# Shaping a nanobody against a Nif-specific regulatory protein

Our target is a sigma 54-family Nif-specific regulatory protein from Desulfotignum, possibly just one domain of it: MAHQLTSITGIVIPASWDTSGAILGSAIVTFDEDIVTVADTRAGRLLLQHLRKTVTVRGTLTTGTGSKTIEVLDFHLSNPGDAA

Our starting binder is a nanobody of 119 residues: QVQLVESGGGLVQAGGSLRLSCAASGYTDSIDGMGWYRQAPGKERELVAGILLFVPITYYADSVKGRFTISRDNAKNTVYLQMNSLKPEDTAVYYCAANSFDPGGLSYWGQGTQVTVSS

In silico complex, binder last:
């Protein structure tokens, strides 16, 4: 399967900063304690508006040695109580 | 308003240890993350270690992983940086920082504490 989309649910956290402490990038911490870095795309940058919130993210997952990155296609907010 | 006060800096031999403390006071209920930055002369300020207050996630610069440990005491609104196996390249002013992730949220900074590691 050459073009698999993956869906990930988790909490939006900071992942990178500038020298003044401003947050430049995000990651998703999943229920399984995986940390998936959000790639720097237009859709991915919108997640910076949702720090601390639970989201479901759909996109292309890339797994490297000791790292995971998702290139976000779209996302929606998920309430932890609603996700059950 | 949040005020941050650092302590624990000083002069130490290479291979030694120091523990930095950062006490937060004021209106701290909105703080979502705390951490330590450092700046050496002629270099850009860099994140050393961070801790989130709403999930059990910590961050470390690659250069300090395995040597430095960030921790928190919620009862005292205090964050600690245990620095072991110190190297001369760890010499810098260390700043405590705190952040709110709310829209329009502020970042707060301490005055900094000098750490000097002699060879």
């Amino acid at each position: 399967m050459a073009h698999q989309l993956t869906s990930i649910t988790g909490i939006v956290i900071p992942a990178s900063w500038d020298t003044s402490g401003a947050i430049l990038g995000s990651a998703i911490v999943t229920f399984d304690e995986d940390i998936v870095t959000v790639a720097d795309t237009r859709a991915g940058r919108l997640l910076l508006q949702h720090l601390r919130k639970t989201v479901t993210v759909r996109g292309t997952l890339t797994t490297g040695t000791g790292s995971k990155t998702i290139e976000v296609l779209d996302f929606h907010l998920s309430n932890p109580g609603d996700a059950a | 308003q949040v005020q941050l006060v650092e302590s624990g800096g000083g002069l130490v031999q290479a291979g030694g240890s120091l523990r930095l403390s950062c006490a937060a006071s004021g209106y701290t209920d909105s703080i979502d993350g705390m951490g330590w930055y450092r700046q050496a002369p002629g270099k850009e300020r860099e994140l050393v270690a961070g801790i989130l207050l709403f999930v059990p996630i910590t961050y470390y610069a690659d250069s300090v992983k395995g040597r430095f440990t960030i921790s928190r005491d919620n009862a005292k609104n205090t964050v600690y940086l245990q620095m072991n196996s110190l190297k001369p390249e760890d010499t810098a002013v260390y700043y405590c920082a705190a952040n709110s992730f709310d829209p329009g949220g502020l970042s707060y900074w301490g005055q900094g504490t000098q750490v000097t590691v002699s060879s």

The site is largely hydrophobic. The target's strands contribute I11, V12, I13, P14, A15, W17, V29, I35 and the positively charged R52, while its loops add D18 through G21, I23 and L51. We number each chain sequentially, without an antibody numbering scheme.

Every structure and outcome here comes from a prediction model, and none has been measured. Each design makes substitutions in the current lead, the best nanobody so far, and is compared with it. We begin with the starting sequence as the lead.

## 1. F101I + D102Y

Let's start in the binder's CDR3. F101 rests against the target's P14, I23 and L51, and D102 forms a salt bridge with the target's R52. Changed together, they are disfavored by the calculation.

I101 reaches I23, L51 and R52 but lets go of P14, and Y102 only grazes the target. The binder's Y37 also leaves the target's G21. Losing the ring or the charge could be responsible; this pair cannot tell us which.

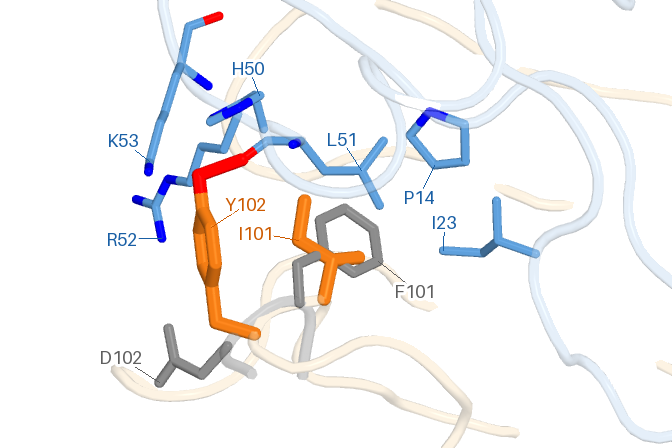
F101I + D102Y near the target's P14, I23, L51 and R52, with old side chains in gray, new ones in orange and target residues in blue. Dashes in these pictures mark polar contacts in a single prediction; the text goes by what most predictions agree on, which may be fewer bonds.

## 2. D102Q

Now we change D102 alone, replacing the acid that pairs with the target's R52 with a neutral amide. The calculation has no real preference, and the lead stays.

Q102 makes no lasting contact, so this salt bridge appears dispensable, perhaps because the binder's D32 also pairs with R52. That shifts suspicion in design 1 toward F101I, though the bulky tyrosine is not cleared.

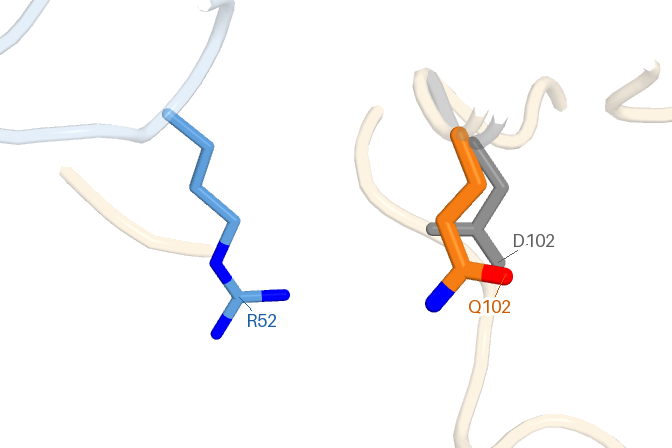
D102Q beside the target's R52.

## 3. D29S

The binder's D29, in CDR1, has no regular partner on the target. With serine there, the result is about even, and we keep the lead.

S29 finds no partner either, so the side chain probably has little bearing on this interface.

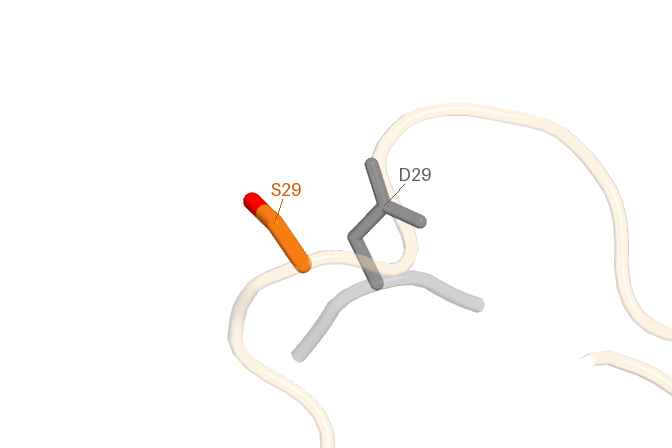
D29S, with no target residue near enough to be drawn.

## 4. L52K + F54Q

Over to the binder's CDR2, where L52 lies against the target's I13 and P14, and F54 covers I11, I13 and R52. The calculation strongly disfavors this pair.

The model can no longer place the nanobody reliably, so we have no new contacts to read. Putting charged and polar groups against a greasy strand is plausibly costly, but we cannot divide the blame.

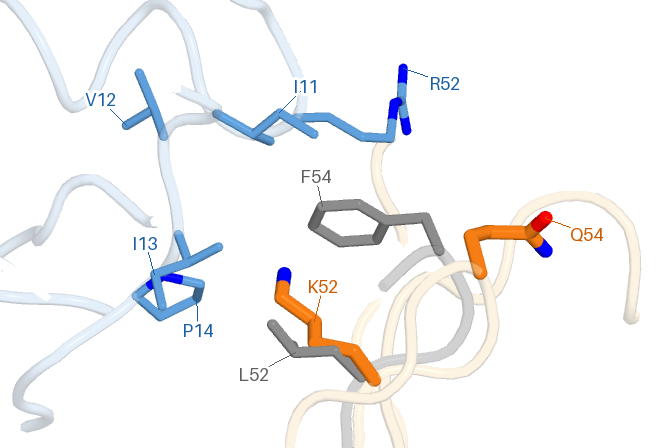
L52K + F54Q, laid onto the earlier design's pose, near the target's I11, I13, P14 and R52.

## 5. L52A + D102F

Here the binder's leucine over the target's I13 and P14 shrinks to alanine, and the acid facing R52 becomes aromatic. The design is heavily disfavored.

No dependable arrangement of the complex emerges. Since D102 could be replaced in design 2, a hollow left by the leucine is the likelier cause, although phenylalanine at 102 may contribute.

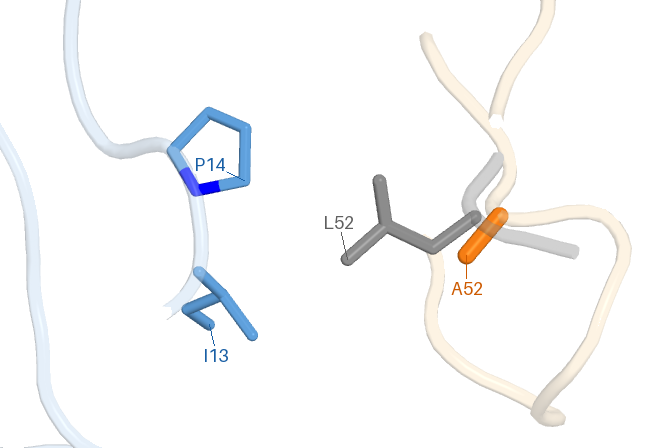
L52A, laid onto the earlier design's pose, beside the target's I13 and P14.

## 6. V55I + Y59D

The binder's V55 only brushes the target's I11 and I13. Its Y59 donates a hydrogen bond to the backbone of the target's P14 and leans on P14 and W17. This combination is disfavored by the calculation.

I55 gains contact with the target's V29, but D59 loses the hydrogen bond and hardly reaches W17. The tyrosine's loss probably outweighs any gain, though neither substitution is isolated here.

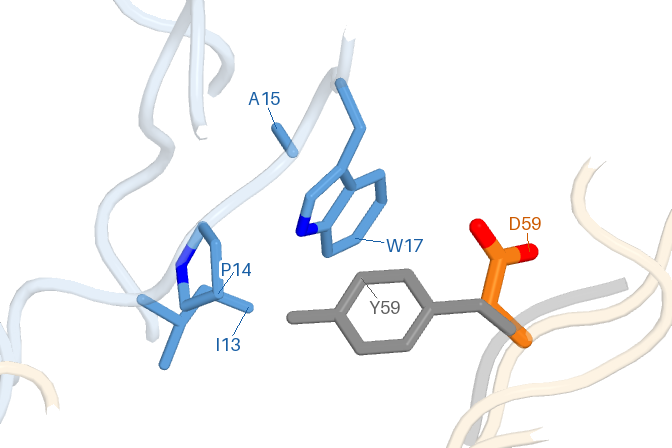
Y59D near the target's I13, P14, A15 and W17.

## 7. F54V

What about F54 by itself? Its ring spans the target's I11, I13 and R52, and valine is hydrophobic too, but smaller. The calculation disfavors it by a wide margin.

The nanobody's placement becomes uncertain. With just one substitution, we can infer that being nonpolar is not enough here; the ring's reach or flat shape seems to matter.

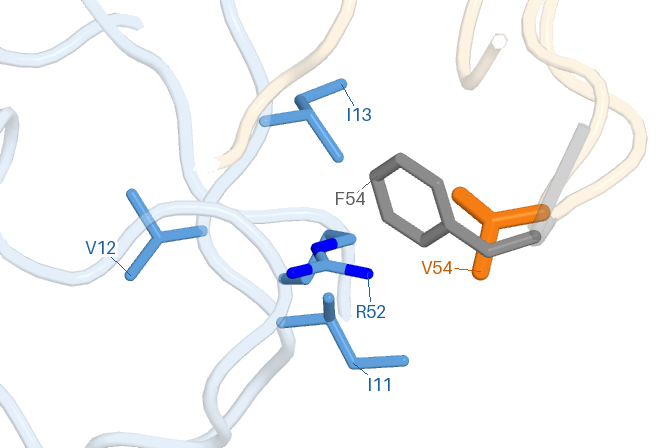
F54V near the target's I11, V12, I13 and R52.

## 8. D32E + D102G

The binder's D32 and D102 each form a salt bridge with the target's R52, and D32 also sits snugly against it. Lengthening one and removing the other's side chain leaves the calculation indifferent, so the lead is unchanged.

E32 keeps its bridge, G102 skims the target's G21 to I23, and the nanobody shifts. The binder's Y37 trades contact with G21 for a hydrogen bond to W17, its F101 meets W17, and its S107 bonds to the backbone of T19, while its F54 loses I11. Gains and losses seem to cancel.

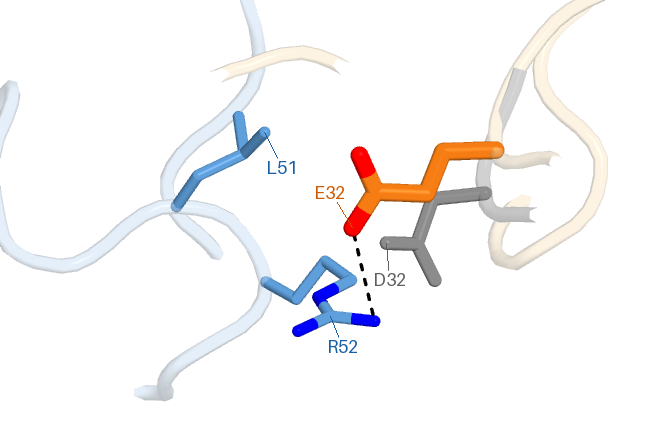
D32E beside the target's L51 and R52.

## 9. F54S + F101N

Next, two binder rings become small and polar: F54, over the target's I11, I13 and R52, and F101, over P14, I23 and L51. The pair is sharply disfavored.

The model settles on no trustworthy complex. Stripping the cover from both hydrophobic patches is a likely explanation, but since changing F54 alone could do this, we learn little about F101.

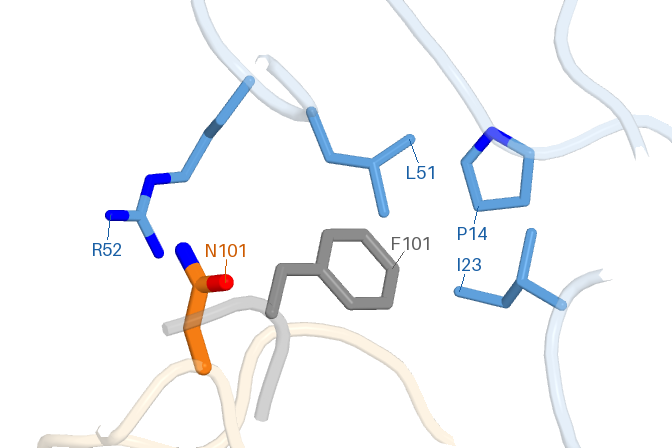
F101N, laid onto the earlier design's pose, near the target's P14, I23, L51 and R52.

## 10. N99Q

The binder's N99, in CDR3, makes no consistent contact with the target. Glutamine carries the same amide one carbon farther out. This substitution is strongly favored by the calculation, and the design becomes the current lead.

Q99 forms hydrogen bonds with the target's W17 and the backbone of G21, and it nestles against I23, while the binder's Y37 gives up G21. The extra length apparently brings the amide to partners that asparagine could not reach.

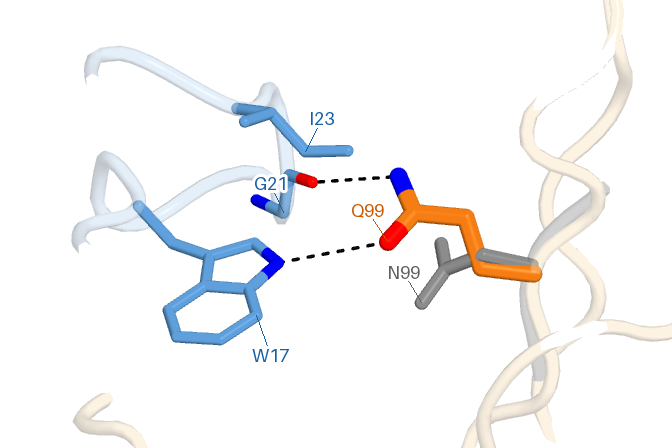
N99Q among the target's W17, G21 and I23.

## 11. L52N

With Q99 carried forward, we return to the binder's L52, which lies on the target's I13 and P14. Asparagine is similar in shape, but polar. The calculation strongly disfavors it.

We again lose any credible placement, this time from changing position 52 alone. Together with the lysine and alanine designs, this suggests the spot needs both bulk and a nonpolar surface.

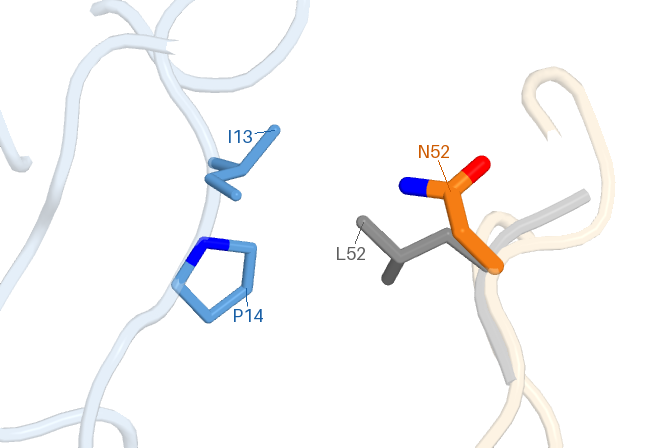
L52N, laid onto the earlier design's pose, beside the target's I13 and P14.

## 12. I57W + Y59M

In the current lead, the binder's I57 touches the target's I13 and I35, and Y59 holds P14 and W17. Replacing both is disfavored, and by a lot.

W57 spreads across I13, A15, W17 and I35, while M59 retains W17 but loses P14 and the backbone hydrogen bond. Notice that a wider footprint at 57 does not make a better design. The missing bond, crowding by tryptophan, or both may explain it.

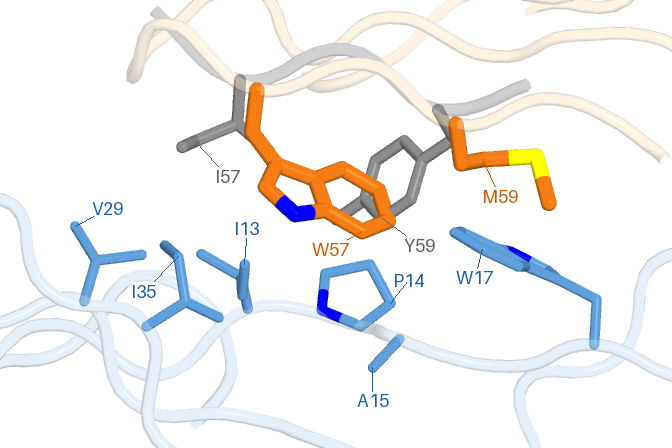
I57W + Y59M near the target's I13, P14, A15, W17, V29 and I35.

## 13. G33F + S107V

Neither G33 in the binder's CDR1 nor S107 in its CDR3 engages the target steadily, and both become hydrophobic. The calculation favors the pair, so it joins Q99 in the current lead.

F33 settles against the target's W17, and V107 against G21. The binder's D32 loses its close fit with R52 but keeps the salt bridge. Covering more of the tryptophan and its neighboring loop probably helps, though the credit belongs to the pair.

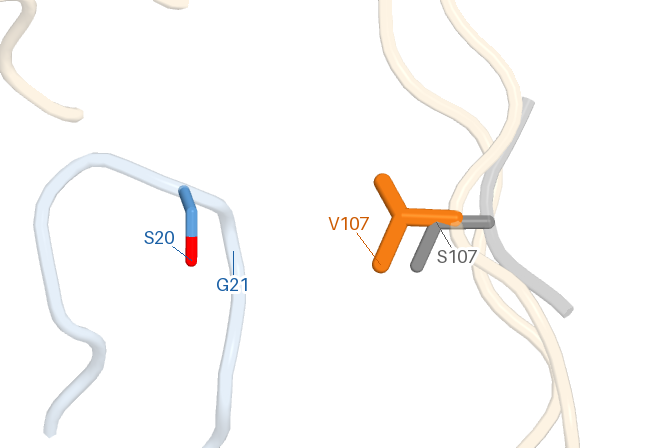
S107V beside the target's S20 and G21.

## 14. T58R + G105N

The binder's T58, in CDR2, and G105, in CDR3, both lack a stable target partner. This design is neither favored nor disfavored, and we do not carry it forward.

R58 stays out of contact, and N105 just grazes the target's I23 and L51, presumably too lightly to matter.

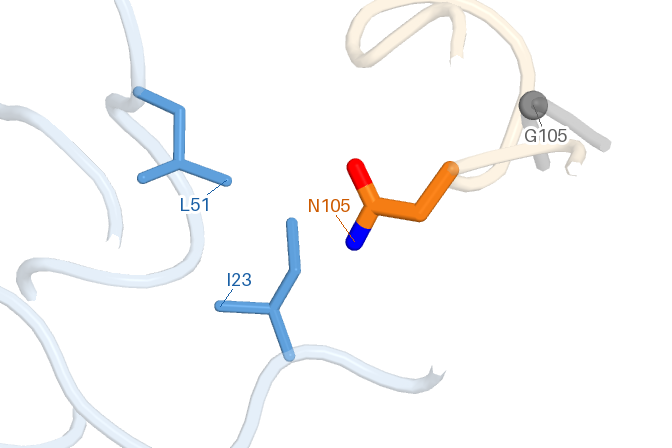
G105N near the target's I23 and L51.

## 15. Y59L

Now the binder's Y59 changes alone, putting leucine where the tyrosine meets the target's W17 and P14 and bonds to the P14 backbone. The calculation disfavors the substitution.

L59 keeps only W17. Elsewhere, the binder's D32, V55 and I57 close up against the target's R52, I11 and V29, respectively, without making up the difference. Aspartate, methionine and leucine all lose P14, which suggests that tyrosine's ring and hydroxyl suit this position.

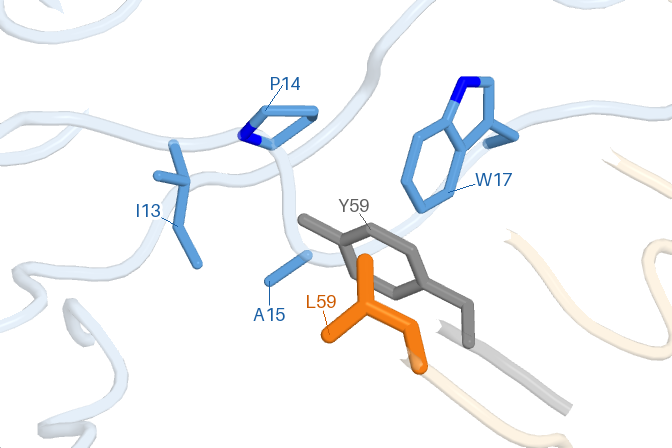
Y59L near the target's I13, P14, A15 and W17.

## 16. F54L

Leucine is a closer stand-in than valine for the binder's F54, which still covers the target's I11, I13 and R52. It is heavily disfavored by the calculation.

L54 loses both isoleucines and hardly meets R52. The binder's D32 and F101 draw close to R52, and D102 regains a salt bridge that the current lead no longer holds. Those contacts seem a poor exchange for the ring on the strand.

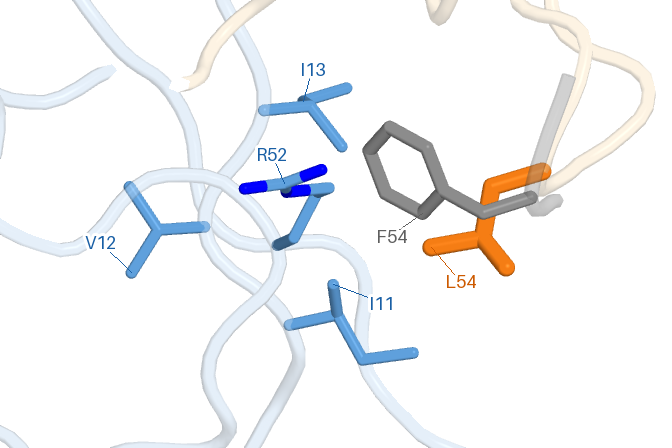
F54L near the target's I11, V12, I13 and R52.

## 17. F33Y

The binder's F33 lies against the target's W17, and tyrosine adds just a hydroxyl. The calculation disfavors that addition.

Y33 still touches W17, and the binder's D32 and D102 even gain interactions with R52, so the contacts do not explain the result. One possibility is that the hydroxyl is partly buried without a partner.

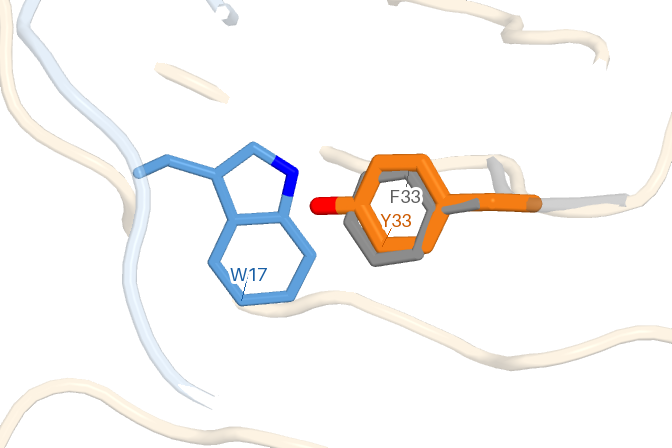
F33Y beside the target's W17.

## 18. G105N + L106T

These neighbors in the binder's CDR3 have no persistent contact with the target. Substituting both makes essentially no difference to the calculation, and the lead stands.

N105 brushes the target's I23, T106 stays clear, and the binder's D32 moves closer to R52. As in design 14, this stretch looks tolerant, with little gained.

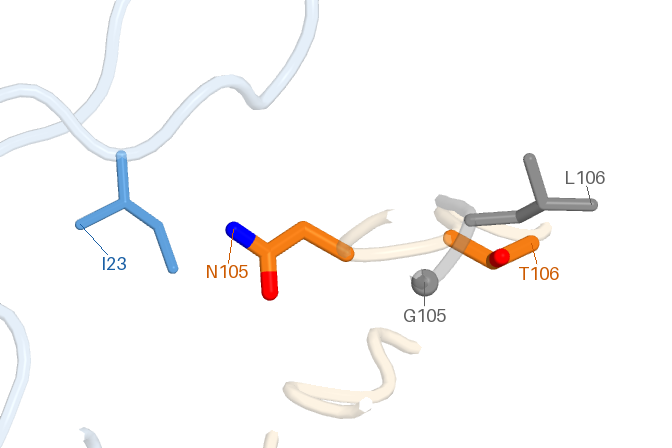
G105N + L106T near the target's I23.

## 19. F54Q

Glutamine at 54 appeared earlier alongside L52K. Here it is alone, replacing the binder's ring over the target's I11, I13 and R52. The design is disfavored by the calculation.

Q54 makes only glancing contact with R52, while the binder's D32, F101 and D102 gather on that arginine as they did with leucine. The setback is smaller than leucine's, and the contacts do not say why. No replacement we have tried preserves a reliable contact with I11 and I13, so the flat ring is probably what fits.

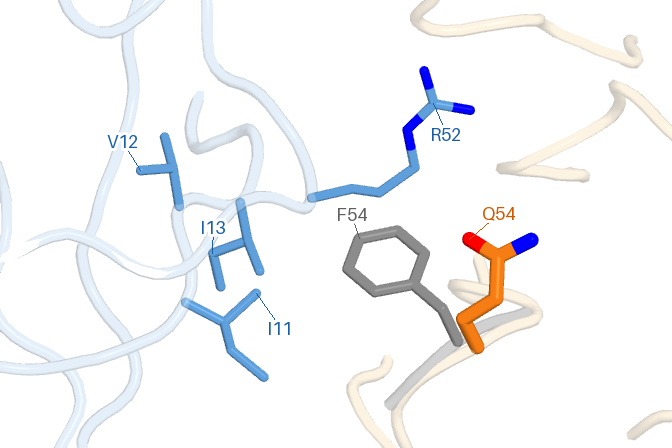
F54Q near the target's I11, V12, I13 and R52.

## What this target wants

The overall best is design 13, carrying G33F + N99Q + S107V. The calculation strongly favors it over the start and predicts its interface with confidence.

Here is its sequence: QVQLVESGGGLVQAGGSLRLSCAASGYTDSIDFMGWYRQAPGKERELVAGILLFVPITYYADSVKGRFTISRDNAKNTVYLQMNSLKPEDTAVYYCAAQSFDPGGLVYWGQGTQVTVSS

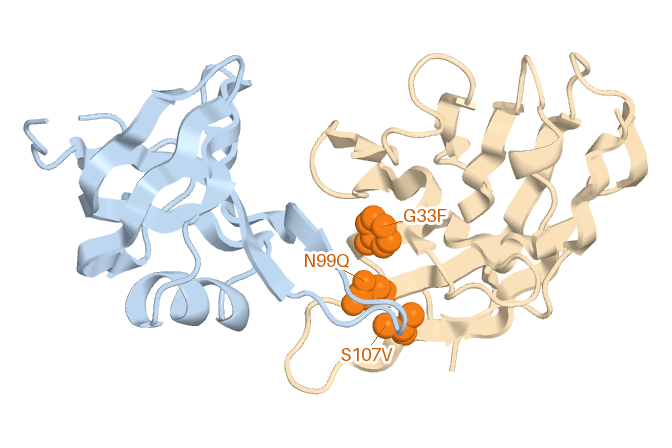
The whole final complex, with the target in pale blue, the binder in pale orange and side chains that differ from the start as orange spheres.

The predictions favor a well-fitted hydrophobic cover over the target's I11, I13 and P14. On the binder, that means phenylalanine at 54 and leucine at 52, supported by I57, with tyrosine at 59 to reach the P14 backbone. They also point to keeping F101 over the target's P14, I23 and L51, although it was never changed alone.

Around the target's W17 and the loop that follows, they favor glutamine at binder position 99, long enough to form hydrogen bonds, and the pairing of F33 with V107. The framework's L47 and E44 touch the target's W17 and T19 but remain untested. An acid at binder position 32 maintains the modelled salt bridge with the target's R52, while the one at 102 looks optional. Binder positions 29, 58, 105 and 106 tolerate the substitutions tried.

What the predictions would have us avoid is a small or polar residue at 52, loss of the ring at 54 or the tyrosine at 59, and a hydroxyl on the ring at 33. Extra contacts with the target's R52 never make up for those changes in these designs.